# Mutating a minibinder against a MarR family regulator

The target is a MarR family DNA-binding transcriptional regulator from Alphaproteobacteria.

Target sequence: MSDSIGFLIGDVSRLIRKRFDERARTLGSTRAQWKTLLILSRNEGINQGALADLLEVEPITLSRMIDRLEEAGLVERRRAPGDRRAWQMFLTPAADPVLRQLRAHADALTEAAFDGIDAGMRAQLTDALARIRDNLLHPDFAREAAHG

Starting minibinder: GPGVEELDRMEAAVLAGLSAEFEAEMRELDRQSKAEIAQVIAEGGGDPDDPETKRRVQAVQKRFDAKQEAAEEKLEDQMRAAEDHYRDLKRAAQ

Backbone model:
Amino acid sequence: MSDSIGFLIGDVSRLIRKRFDERARTLGSTRAQWKTLLILSRNEGINQGALADLLEVEPITLSRMIDRLEEAGLVERRRAPGDRRAWQMFLTPAADPVLRQLRAHADALTEAAFDGIDAGMRAQLTDALARIRDNLLHPDFAREAAHG
Amino acid sequence: GPGVEELDRMEAAVLAGLSAEFEAEMRELDRQSKAEIAQVIAEGGGDPDDPETKRRVQAVQKRFDAKQEAAEEKLEDQMRAAEDHYRDLKRAAQ
């Protein structure tokens, strides 16, 4: 029995994530560490509470993760202007080569996963997945699903 | 047997439970670390700037950092195992 497209999308996503996690471990980074660095690269200046929400961890857990990244010189905390009890999270320049390495591993993994799939098929797949994402993000999708 | 939708809910509950156990362990490690550091400072005469006290505090911090990283890796392994398990169950239910 062949798998449905929906099941395959989920299974492929899981397998890609699994392989990336395994590769990051061989470089000495935990999933929590590299995920934190990647999220910060897109959200510098994010407050501590919002970062904890994005990482799906409790505040004390985030604080310990940030302590370790700060000790490694990759992340710094700054107090938010006008609120001495709030922290904003920033990457340091030392994070740049680490992020480049993580992105290079993600690219290599993706290229290996797409072996045997030509450029035309890859373009069609990209377009289809982007359209599916846009359909799922459309404001009316949740209303239509609940109505049914 | 349970269908795919029910299996999704079961998987979410298992992952939430693993996350809760992990967070409880992290809170306990934080409490233990703070208690051990306070004891080291007290044993050094209460001077956190004493060089021997600083070395001992740093050794405690390093040990607890390792324990926290191990807990993070354990959670990753547990979540992967659960995801693999429910993937197999959902495939069989189709």
């Amino acid at each position: 029995m062949s798998d449905s497209i929906g099941f395959l999308i989920g299974d492929v996503s899981r397998l890609i994530r699994k392989r990336f996690d395994e590769r990051a471990r061989t470089l000495g980074s935990t999933r929590a560490q590299w995920k934190t660095l990647l999220i910060l690269s897109r959200n510098e200046g994010i407050n501590q509470g919002a970062l904890a929400d994005l990482l799906e961890v409790e505040p004390i857990t985030l604080s310990r993760m940030i302590d370790r990244l700060e000790e490694a010189g990759l992340v710094e905390r700054r107090r938010a202007p006008g609120d001495r009890r709030a922290w904003q999270m920033f990457l340091t320049p030392a994070a740049d080569p680490v992020l480049r390495q993580l992105r290079a591993h993600a690219d290599a993994l993706t290229e290996a996963a797409f072996d045997g799939i030509d450029a035309g098929m890859r373009a069609q797949l990209t377009d289809a997945l982007a359209r599916i994402r846009d359909n799922l993000l459309h404001p009316d999708f949740a209303r239509e699903a609940a109505h049914g | 047997g349970p269908g795919v939708e029910e299996l999704d809910r079961m998987e979410a509950a298992v992952l939430a439970g693993l996350s809760a156990e992990f967070e409880a362990e992290m809170r306990e490690l934080d409490r233990q670390s703070k208690a051990e550091i306070a004891q080291v400072i007290a044993e050094g005469g209460g001077d956190p700037d004493d060089p021997e006290t600083k070395r001992r505090v740093q050794a405690v911090q390093k040990r607890f950092d390792a324990k926290q990283e191990a807990a993070e890796e354990k959670l990753e392994d547990q979540m992967r195992a659960a995801e693999d398990h429910y993937r197999d169950l959902k495939r069989a239910a189709q």

All structures and binding effects here are model predictions, so experiments might show something different.

Step 1. With E76Y, predicted binding weakens. In the starting design, E76 on the binder's second helix forms a salt bridge with target R25, rests against target R31 and hydrogen bonds to its backbone. The variant cannot be placed reliably on the target, perhaps because tyrosine is too bulky here. The start remains the parent, the best design so far.

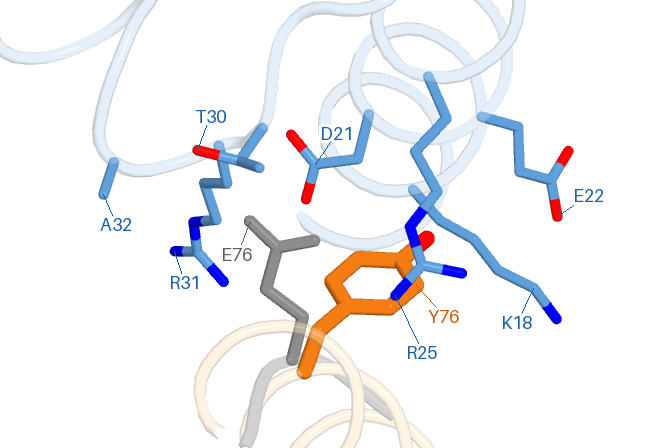
E76Y overlaid on the parent's pose near target R25 and R31, with the old side chain gray, the new one orange and target residues blue. These views use one predicted model apiece and draw its polar contacts as dashes; only those that persist from model to model count as bonds in the text.

Step 2. For R27N, the affinity prediction points down. R27, on the binder's first helix, pairs with target E58, and the shorter, neutral asparagine cannot form that salt bridge. This is a plausible cause, though the variant's pose is uncertain. R27 stays.

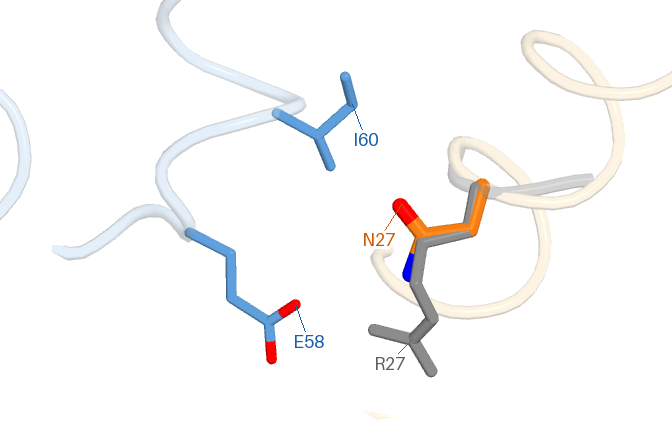
R27N on the parent's pose, beside target E58 and I60.

Step 3. The R87S variant is expected to gain a great deal of affinity. The arginine lies against target F7, D11 and R14, forming a salt bridge with D11 but bringing its positive charge close to R14. Serine hydrogen bonds to both D11 and R14. Relief from repulsion and crowding probably outweighs the lost bridge, and this variant becomes the parent.

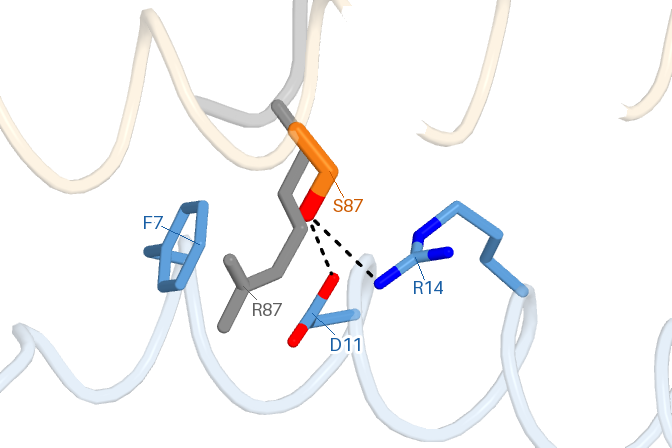
R87S with target F7, D11 and R14.

Step 4. Honestly, E69V looks like a wash in the model. Valine still touches target R68 but gives up glutamate's salt bridge to it and a hydrogen bond to target Q33. New contacts elsewhere, including binder M26 against target R64, may compensate. The parent is unchanged.

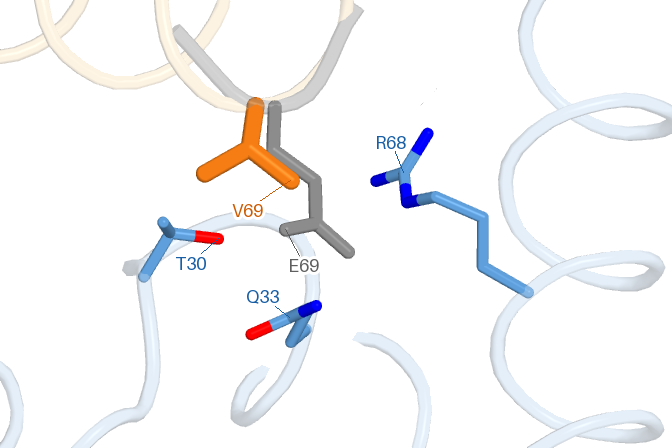
E69V with target T30, Q33 and R68.

Step 5. What E73Y does to predicted binding is weaken it sharply. Glutamate's salt bridge and backbone hydrogen bonds with target R31 disappear, and tyrosine settles against target R25, S29 and T30. Binder E69 also loses its bridge to target R68. Fitting in a rigid ring may disturb this stretch of the interface, and the mutation is dropped.

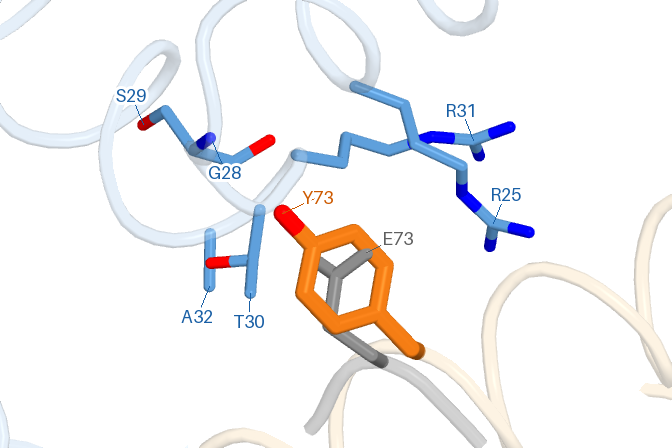
E73Y with target R25, S29, T30 and R31.

Step 6. With E23H, modelled binding falls steeply. Although binder E23 sits near the like-charged target E58, it hydrogen bonds to that residue's backbone and to target T61. The variant has no dependable pose, but histidine may simply be the wrong shape to make both bonds. E23 is kept.

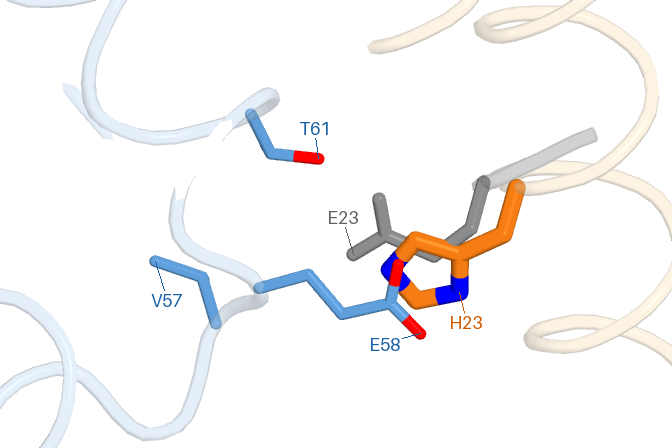
E23H with target V57, E58 and T61.

Step 7. For E73Y/E83A/S87Q, computed affinity is far down, and the parent stands. Binder E83 only grazes the target, whereas S87 hydrogen bonds to target D11 and R14. The new contacts cannot be read with confidence. E73Y is damaging alone and could account for the drop, so little can be concluded about the other two.

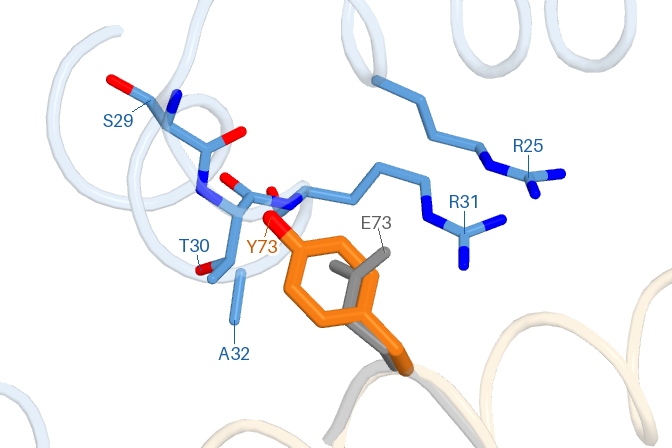
E73Y from the triple mutant, laid on the parent's pose near target R25, T30 and R31.

Step 8. The F22Y/E23K/E72A variant is predicted to lose much of its affinity. In the parent, F22 and E23 both engage target T61, while E72 bridges to target R68 and touches A32 and M65. Disturbing both helices at once may be too much, but with no trustworthy pose and three changes, the blame cannot be divided. None is kept.

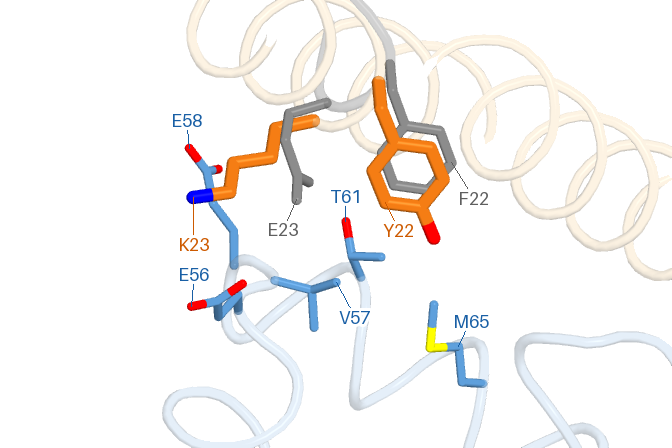
F22Y and E23K on the parent's pose, near target E58, T61 and M65.

Step 9. E23Q/E76T/R80N looks, frankly, like a draw in the prediction. Q23 preserves the hydrogen bonds to target T61 and the E58 backbone, suggesting that they matter more than the charge. T76 and N80 give up the current parent's salt bridges to target K35 and D21 respectively, with T76 still touching target R31 and N80 making only glancing contact. The parent carries on.

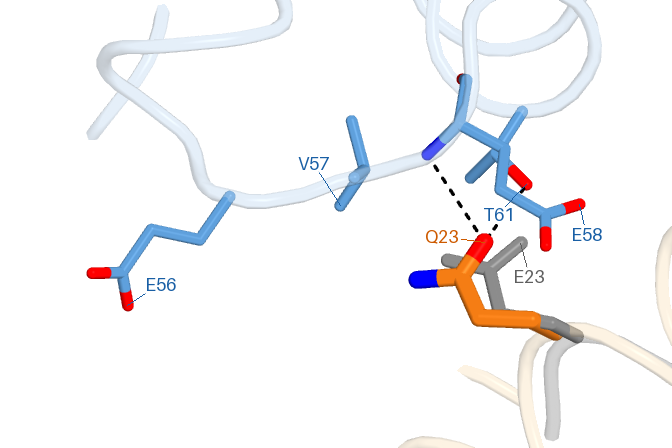
E23Q with target V57, E58 and T61.

Step 10. What E73L does to modelled binding is leave it about as it is. Leucine trades the polar contacts with target R31 for packing against R25 and T30, and is not adopted. Binder E69 loses its bridge to target R68 too. Since tyrosine causes these same losses in step 5, its ring seems the likelier problem there.

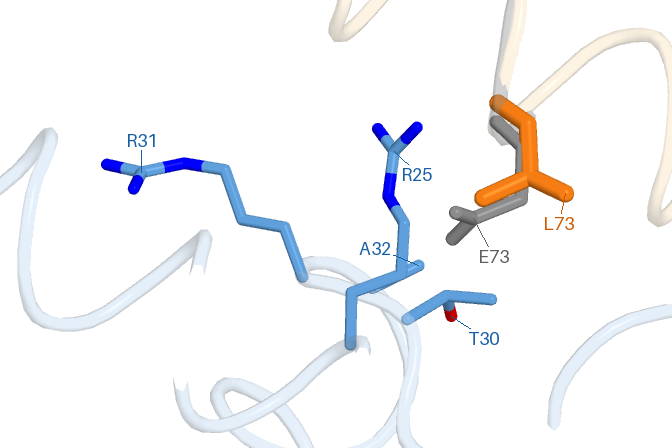
E73L with target R25, T30 and R31.

Step 11. With R27A/D30A/E69L, predicted binding weakens greatly, and no convincing pose emerges. The mutations remove salt bridges to target E58, R64 and R68 respectively. Position 69 tolerates valine while R27N hurts on its own, so suspicion leans toward the first helix, though this step isolates nothing. All three are discarded.

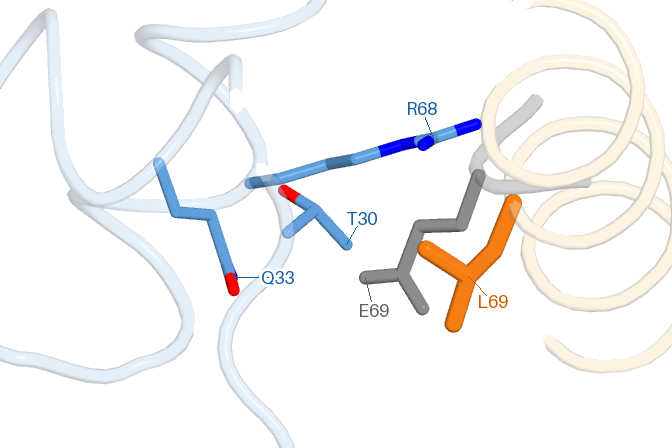
E69L with target T30, Q33 and R68.

Step 12. For E76T/M79Q/R80H, the affinity prediction points up. T76 rests on target D21, where glutamate had brought a like charge. Q79 hydrogen bonds to target R31, whereas methionine had no lasting contact. H80 swaps arginine's salt bridge with target D21 for a hydrogen bond, touches target K18 and avoids arginine's likely repulsion from target R17 and K35. Better charge matching may explain the gain, but the credit is shared, and all three enter the parent.

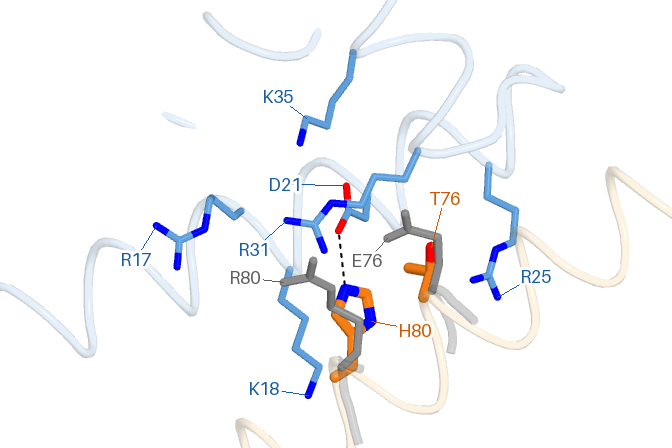
E76T and R80H with target R17, K18, D21, R31 and K35.

Step 13. The E23H variant of this new parent is expected to lose affinity. This time the contacts are visible: histidine leans on target E58 but makes neither of glutamate's hydrogen bonds, to the E58 backbone or to T61. That supports the reading of step 6, and E23 stays.

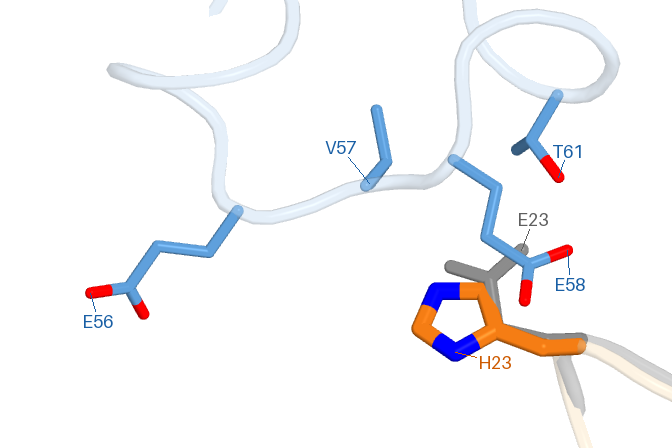
E23H beside target E56, V57, E58 and T61.

Step 14. Honestly, E73Q makes little difference to the prediction. In this parent, E73 forms a salt bridge with target R25 and lies against R25 and T30. Glutamine keeps the packing and substitutes a hydrogen bond, so the charge appears dispensable. The parent is retained.

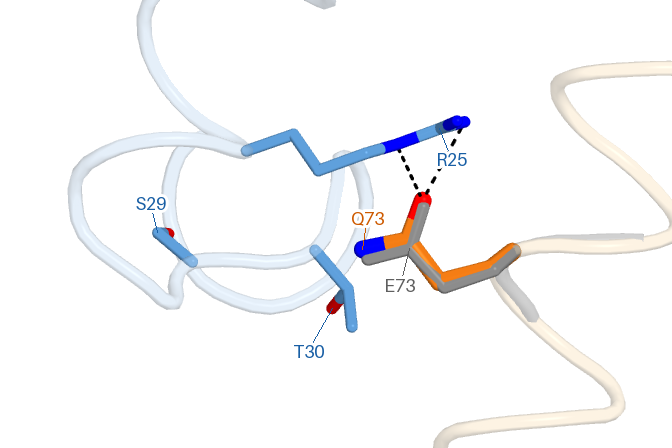
E73Q with target R25, S29 and T30.

Step 15. What E73M does is leave computed binding roughly level, so the parent stays. Methionine also lies along target R25 and T30, with a backbone hydrogen bond to R25 and no salt bridge. Like leucine and glutamine, it suggests that a medium-sized, nonaromatic side chain is enough here.

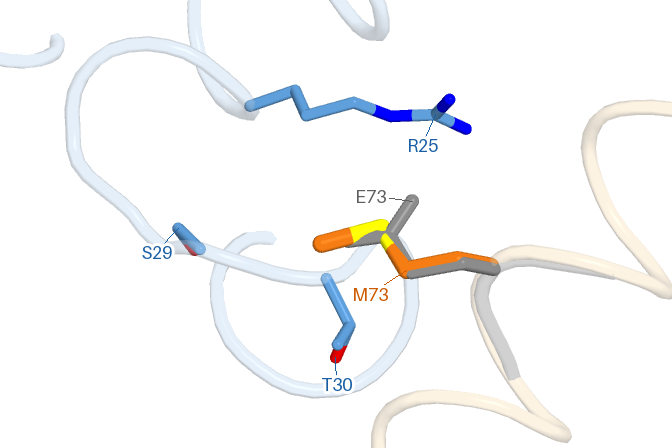
E73M with target R25, S29 and T30.

Step 16. With E72Q/E73T/R91M, predicted binding drops heavily. The original residues form salt bridges with target R68, R25 and D3 respectively, and the variant's placement is unresolved. Position 73 can spare its charge, so the cause may lie at 72 or 91, or in threonine's short, branched shape. None is carried forward.

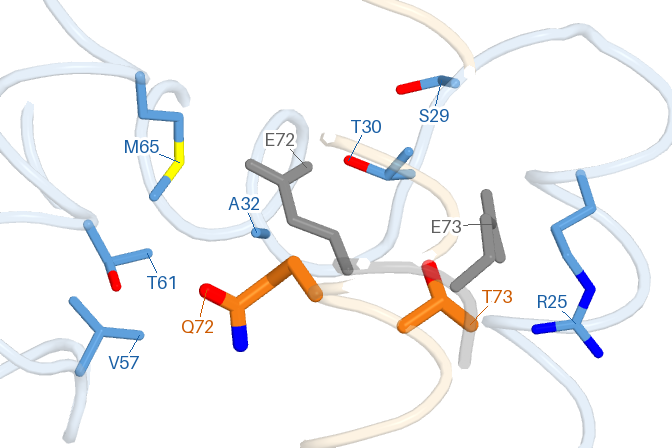
E72Q and E73T on the parent's pose, near target R25, T30 and A32.

Step 17. The Q68D variant is predicted to gain affinity. Binder Q68 touches target R64 and hydrogen bonds to target R68, while aspartate forms salt bridges with both. Binder M26 and S33 also pick up contacts with target R64. A negative charge seems well suited to this pair of arginines, and the mutation is kept.

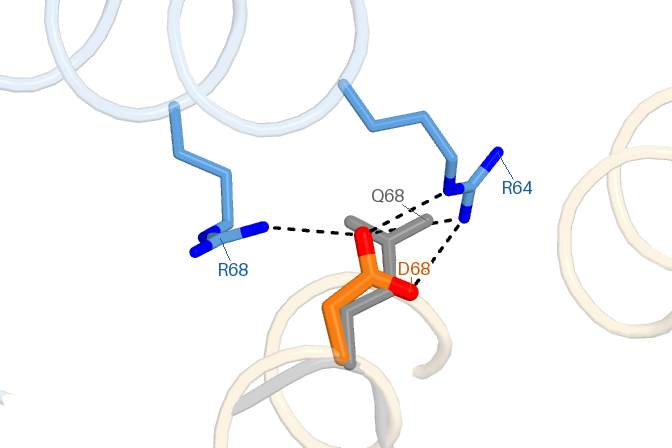
Q68D with target R64 and R68.

The best design overall is the step 17 variant, Q68D/E76T/M79Q/R80H/S87 in place of R87, which is predicted to bind far better than the start and has a confidently modelled interface.

Final sequence: GPGVEELDRMEAAVLAGLSAEFEAEMRELDRQSKAEIAQVIAEGGGDPDDPETKRRVQAVQKRFDAKDEAAEEKLTDQQHAAEDHYSDLKRAAQ

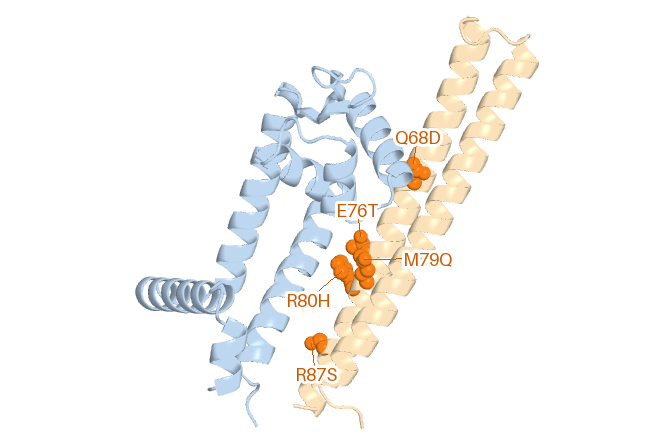
The final complex, with the target pale blue, the binder pale orange and side chains that differ from the start as orange spheres.

The predictions favor a binder that meets this target's many basic residues with acidic or small polar side chains. Binder D30, D68, E69 and E72 surround target R64 and R68, although E69 can give way to valine. Binder D77 pairs with target R25 and D84 with target R14 and K18, but neither is varied here. Beside target D11 and R14, serine at binder position 87 is strongly preferred to arginine. Binder T76, Q79 and H80 are favored as a set facing target K18, D21 and R31.

On the first helix, the model favors R27 opposite target E58, and a side chain at 23 that hydrogen bonds to both target T61 and the E58 backbone, as glutamate and glutamine do. Binder position 73 accepts glutamate, glutamine, leucine or methionine. The changes it disfavors are tyrosine at 73 or 76, histidine at 23, asparagine at 27, and combinations that strip the charge from binder E72 or from R27 and D30.